Target, the endoribonuclease YbeY from Alphaproteobacteria: MAIDIAIDILIEAGDWGEEADIRPLIEAAVAAAIRSGGIEVPEAAELSVLLTDDAHIRVLNRDWRDKDKPTNVLSFPGSDPDEPIGPMLGDIAVAYETTAAEALDAGRPLAHHISHLIVHGLLHLFGYDHEESDEAEAMERLETAILADLGIPDPYADTQPIDGGGGDPVETKAK

Starting minibinder, 68 residues: EEEEEIEEEIEREERIFRVVLRIKLRPLSEAEKKGNEEGVRRIFFDILDFIFEFIFNILFIIFRRRRR

Backbone model:
Amino acid sequence: MAIDIAIDILIEAGDWGEEADIRPLIEAAVAAAIRSGGIEVPEAAELSVLLTDDAHIRVLNRDWRDKDKPTNVLSFPGSDPDEPIGPMLGDIAVAYETTAAEALDAGRPLAHHISHLIVHGLLHLFGYDHEESDEAEAMERLETAILADLGIPDPYADTQPIDGGGGDPVETKAK
Amino acid sequence: EEEEEIEEEIEREERIFRVVLRIKLRPLSEAEKKGNEEGVRRIFFDILDFIFEFIFNILFIIFRRRRR
């Protein structure tokens, strides 16, 4: 696995296990997104992935989205919306309890759901958006293609609707 | 020995602190740009609490190891 992004994985909270066990999962998801997503990555790119819990992400969601409740993933772009994407791509924060509950409710392996949330968050850092139906359909098709590269079944294939926000940190129920 | 273990634990906590602080500063900057005075105040005090929690975590690591 050869990705040209330095990924900093930080376990702040939640039952994520050891970094050494989860790092390959995250690296594979990022590599698949770059490979299958047609994403052009700046030289010496950096990404941080903050693995945390509902209590911590609730504060971030409140402050960023004015929604005082947990969510599954938030993305924090490293560049302002009107600027070129720089080497510091940004940060992706994932909440353990919400992620685990969603995987259980969908009958999906937790690893598959984590991979989906990482892909989703990364696409937001590169400017993909859910704000309009055309954008949402395009983003979902791209996510499905990326996850297929990982051997993960289409998360949008059944009757479970997916909803999300703009390119800033968003409340999302991606699976 | 014990000093090396304390230094490693502090380094891990510092890395988490730096990333989380970066994340928290973005909403503060956005609230300032929008003139959202109530948001600025709440986010600022959340950041201040986060900084104090970091300081107490570092002290706890030191005290735990040095209680012998």

The target site combined strands bearing hydrophobic residues (Leu10, Leu50, Phe76) and acidic ones (Asp8, Asp91) with a helix carrying Arg62, Asp63 and Trp64. Binder helix 1 lay across the strands and reached Trp64, while helix 2 faced Arg62 and Asp63.

All structures and binding outcomes were computational estimates, and none was measured. Each design was made from and compared with the parent, the best binder up to that point.

## Design 1: Lys34Arg

The Lys34Arg variant was predicted to bind about as well as the parent. Neither side chain at this helix 1 position made lasting contact with the target, and the substitution was not kept.

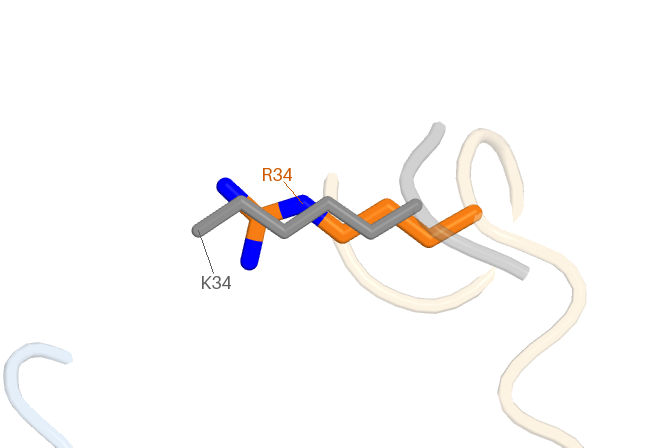
Lys34Arg, old side chain gray and new orange, with no target residue (blue in other close-ups) near enough to draw. Throughout, dashed lines are the polar contacts of just the one model drawn; the discussion ignores those that don't recur across predictions.

## Design 2: Arg26Lys and Arg42Gln

The Arg26Lys, Arg42Gln variant and the parent came out about level in modelled binding. Lys26 preserved arginine's contact with target Trp64 and its hydrogen bond to the Pro77 backbone, and also touched Phe76. On helix 2, Gln42 removed a positive charge near target Arg62 but found no partner. The parent stayed.

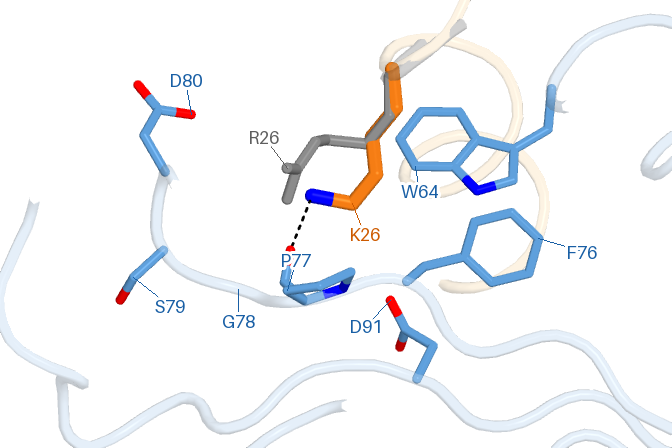
Arg26Lys among target Trp64, Phe76, Pro77 and Asp80.

## Design 3: Arg15Lys

Introducing Arg15Lys left predicted affinity essentially unchanged. On helix 1, lysine still lay against target Leu10 but lost the salt bridge to Asp8, suggesting that this bridge contributed little. Arg15 was retained.

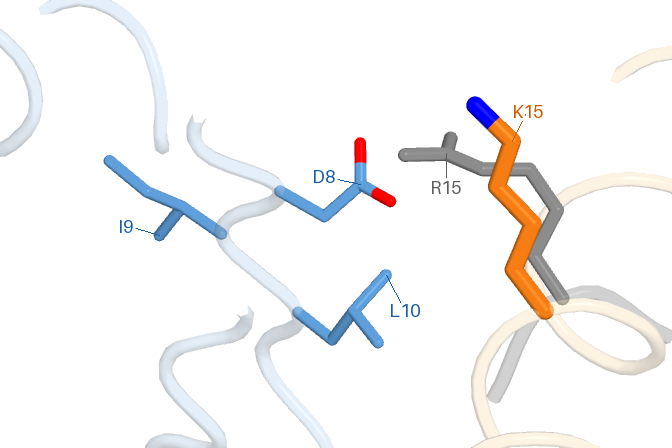
Arg15Lys beside target Asp8, Ile9 and Leu10.

## Design 4: Val19Pro and Arg26Gln

The computed outcome of Val19Pro with Arg26Gln was strongly negative for binding. In the parent, Val19 touched target Leu10 and Ser48, and Arg26 engaged target Trp64 and Pro77. The variant could not be placed reliably and was dropped. Proline, lacking a backbone amide hydrogen, may have disrupted helix 1, though its effect was not separated from that of Gln26.

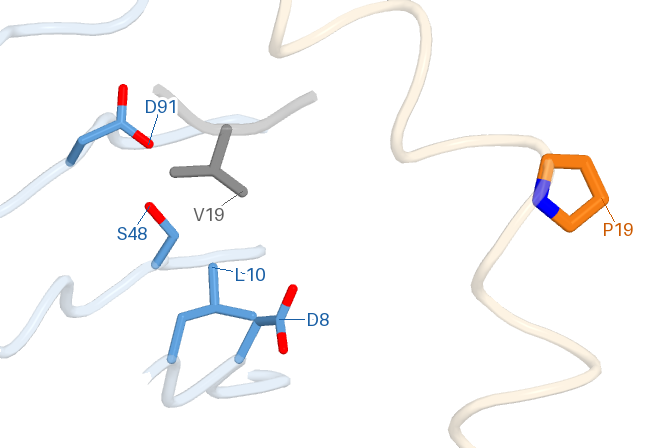
Val19Pro laid onto the parent's pose, near target Asp8, Leu10, Ser48 and Asp91.

## Design 5: Ile43Asn

With Ile43Asn, the binder was predicted to hold the target less firmly. Ile43 on helix 2 had rested against target Asp63, which asparagine only grazed. Binder Pro27 also lost contact with target Asp63 and Trp64, so the disturbance appeared to spread to helix 1. The parent stayed.

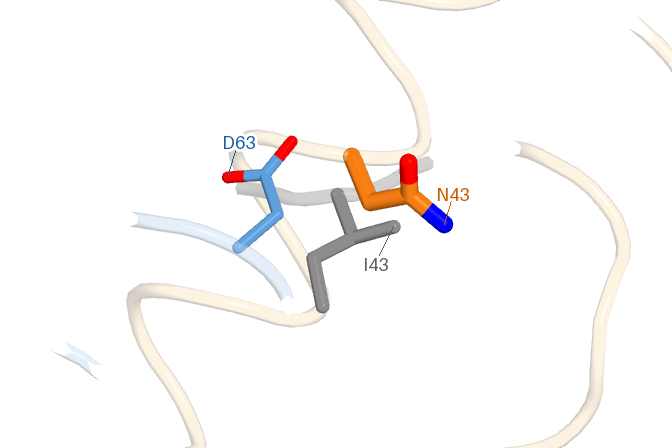
Ile43Asn beside target Asp63.

## Design 6: Arg26Lys and Pro27Ala

For predicted binding, Arg26Lys with Pro27Ala was beneficial. Both positions kept their target partners: Trp64 and the Pro77 backbone for Lys26, Asp63 and Trp64 for Ala27. Binder Lys24 gained a salt bridge to target Asp63, while binder Ile23 lost contact with target Leu60.

Alanine may have allowed a more regular helix than proline. That would fit the absence of a gain when Lys26 appeared in design 2, but neither substitution was tested alone. This design became the parent.

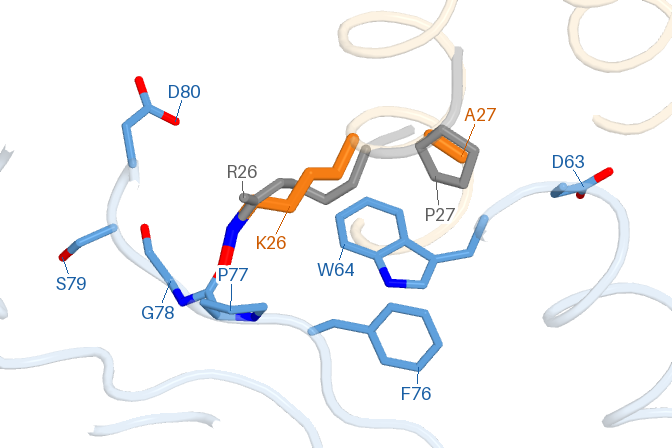
Arg26Lys and Pro27Ala with target Asp63, Trp64, Phe76 and Pro77.

## Design 7: Ile16Leu and Val19Ile

The Ile16Leu, Val19Ile variant was expected to bind less avidly than the parent. Leu16 still met target Leu10 and Glu12, and the larger Ile19 reached target Ser48 as well as Leu10. Binder Arg42 gained a salt bridge to target Asp63, but binder Arg15 approached the like-charged target Arg23. That repulsion, or a poorer fit over the strands, may have outweighed the gains. Neither substitution was kept.

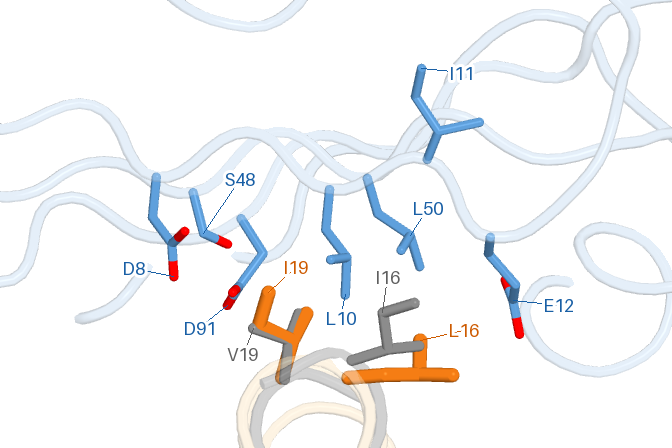
Ile16Leu and Val19Ile facing target Leu10, Glu12, Ser48 and Leu50.

## Design 8: Asp46Ser

Set against the parent, Asp46Ser gave much the same modelled binding. Asp46 on helix 2 had formed a salt bridge with target Arg62 while sitting near the like-charged Asp63. Serine hydrogen-bonded to both, apparently an even trade. Asp46 was retained.

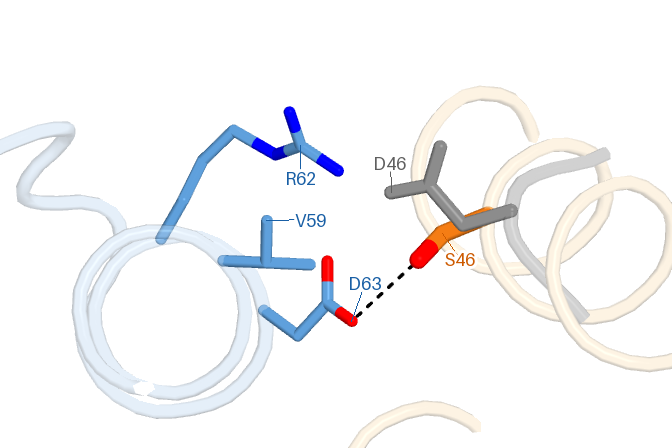
Asp46Ser near target Val59, Arg62 and Asp63.

## Design 9: Arg22Gln

Introducing Arg22Gln maintained the predicted affinity. Glutamine gave up the salt bridge from helix 1 to target Asp91 and made no lasting contact in its place. The bridge may have barely repaid the cost of taking its charges out of water. The parent stayed.

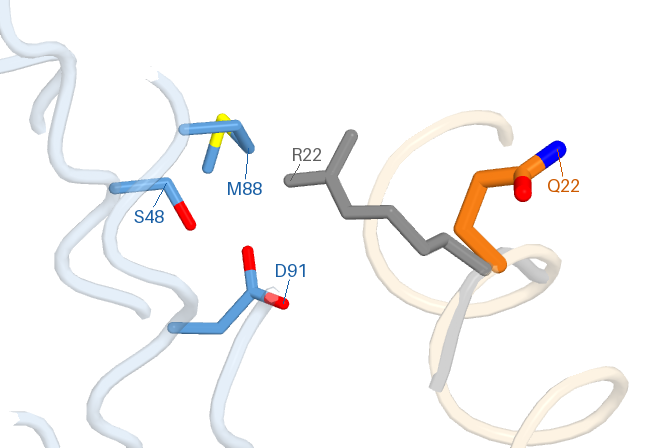
Arg22Gln near target Ser48, Met88 and Asp91.

## Design 10: Ile16Asp and Ala27Trp

Computed against the parent, Ile16Asp with Ala27Trp was sharply negative for binding. No dependable bound arrangement emerged, and both were discarded. Aspartate put a negative charge where Ile16 had met target Leu10 and the acidic Glu12, while tryptophan added bulk where Ala27 had fitted against target Asp63 and Trp64. Either could have been responsible.

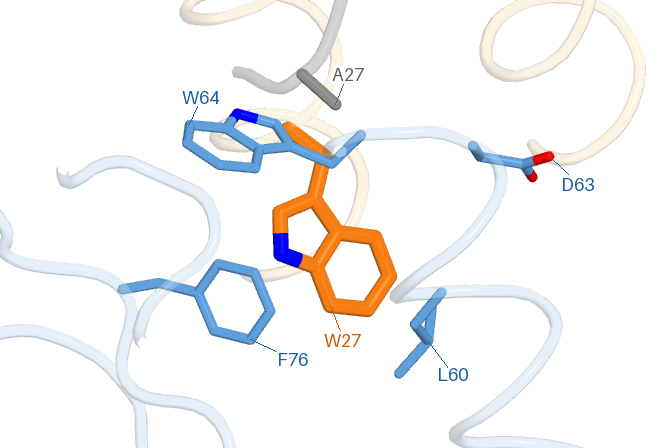
Ala27Trp with target Leu60, Asp63, Trp64 and Phe76.

## Design 11: Ala27Pro and Lys33Arg

With Ala27Pro and Lys33Arg, the modelled binder held the target less firmly. Pro27 still touched target Asp63 and Trp64, but binder Lys24 lost its bridge to Asp63 and binder Glu30 left Trp64. Arg33 lacked lysine's salt bridge to target Asp80. New contacts, from binder Ile23 to target Leu60 and binder Arg42 to Asp63, evidently did not compensate. The result fitted a cost for proline, without isolating it, and the parent stayed.

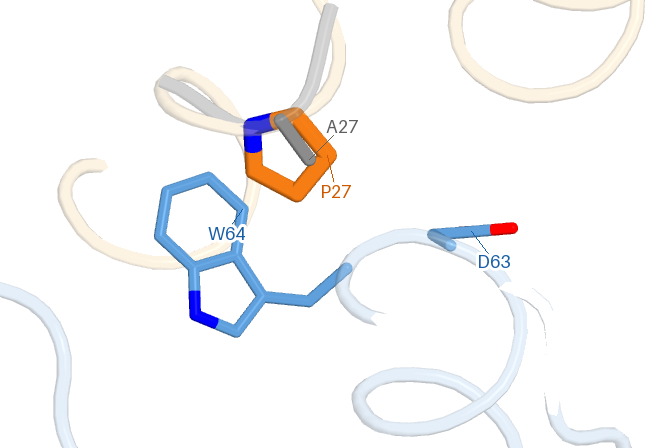
Ala27Pro against target Asp63 and Trp64.

## Design 12: Val20Lys and Asp46Arg

As far as predicted binding went, Val20Lys with Asp46Arg was detrimental. Lys20 kept valine's contact with target Leu50 and added a salt bridge to Glu12. Arg46 bridged to target Asp63 but pressed against the like-charged Arg62. Binder Ala27 and Arg42 lost contact with target Asp63 and Arg62 respectively, while binder Ile23 regained target Leu60. Charge beside Leu50 or repulsion from Arg62 may have cost more than the bridges earned. Both substitutions were dropped.

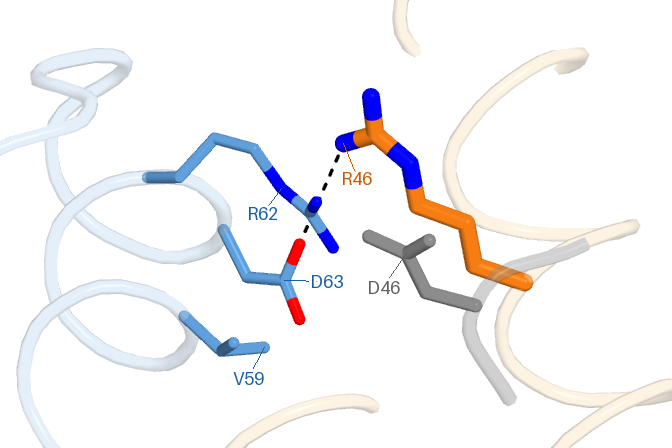
Asp46Arg near target Val59, Arg62 and Asp63.

## Design 13: Ile43Asn

The Ile43Asn variant was predicted to bind more avidly than the parent. Asparagine preserved isoleucine's contact with target Asp63 and added a hydrogen bond to its backbone. The same substitution had been unfavorable in design 5, before Lys26 and Ala27 were present. That pair probably seated the binder so that the amide could reach its partner. This design became the parent.

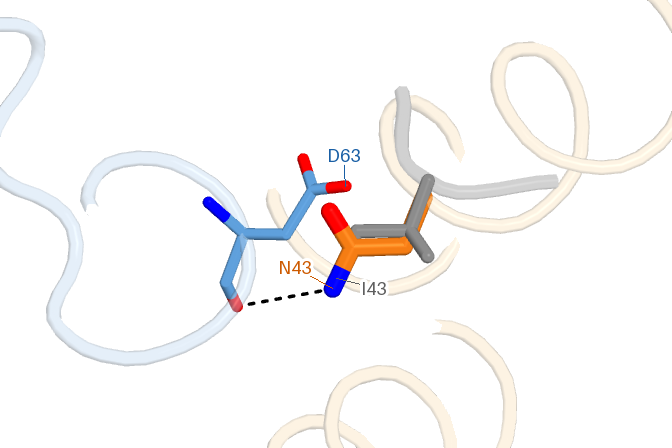
Ile43Asn beside target Asp63.

## Design 14: Asp46Val

Compared with the parent, the Asp46Val variant was predicted to bind far more weakly. Valine lost the salt bridge to target Arg62 and only brushed that residue and Asp63, while binder Asn43 lost its hydrogen bond to the target backbone. Since serine had been tolerated in the previous parent, suitable polar contacts here probably mattered more than negative charge itself. Asp46 was retained.

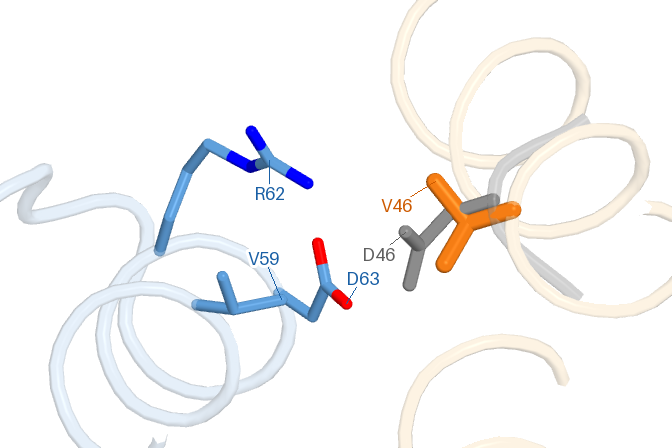
Asp46Val near target Val59, Arg62 and Asp63.

## Design 15: Phe56Gln

Introducing Phe56Gln made little difference to computed affinity. Neither residue at this helix 2 position engaged the target consistently. Binder Lys26 lost a salt bridge to target Asp80 at no apparent cost. The substitution was not kept.

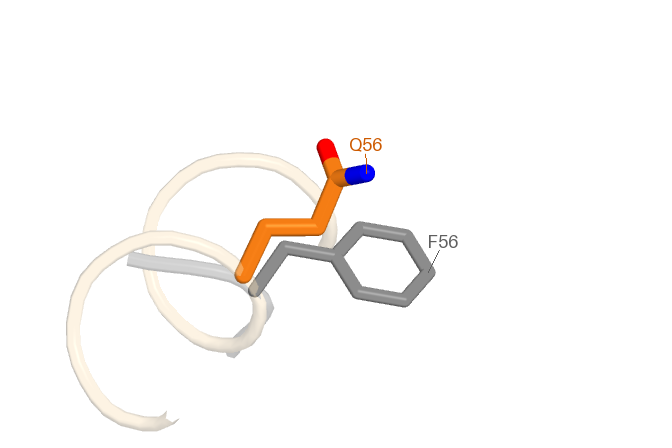
Phe56Gln, with no target residue near enough to draw.

## The resulting binder

Design 13 was the best overall. It carried Arg26Lys, Pro27Ala and Ile43Asn, and was predicted to bind far better than the starting binder, with a confidently modelled interface.

Final sequence: EEEEEIEEEIEREERIFRVVLRIKLKALSEAEKKGNEEGVRRNFFDILDFIFEFIFNILFIIFRRRRR

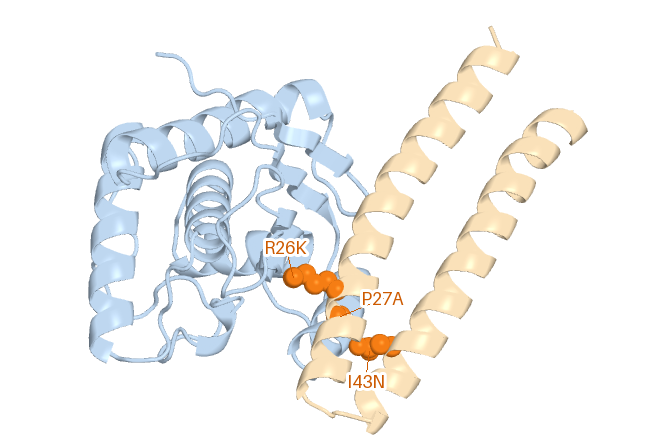
The final complex, target pale blue and binder pale orange, with the Arg26Lys, Pro27Ala and Ile43Asn side chains as orange spheres.

## What the predictions favored

Over the target strands, the predictions favored keeping branched hydrophobic side chains on helix 1: binder Ile16 and Val19 on target Leu10, binder Val20 on target Leu50, and binder Ile23 on target Phe76. Farther along, they favored Lys26 together with a small, helix-forming Ala27 against target Trp64, with binder Lys24 bridging to target Asp63. Salt bridges from binder positions 15 and 22 seemed individually dispensable, and substitutions outside the interface at 34 and 56 gained nothing.

On helix 2, the predictions favored polar partners for target Arg62 and Asp63. These were asparagine at 43, though only once Lys26 and Ala27 were in place, and aspartate at 46, where serine did as well alongside Ile43.

The clearest binder substitution to avoid was valine at 46. Proline at 19 or 27, charge at 16 or 20, tryptophan at 27, glutamine at 26, arginine at 33 or 46, and Leu16 with Ile19 all appeared in designs with weaker predicted binding, but only in paired substitutions, so their individual costs remained uncertain.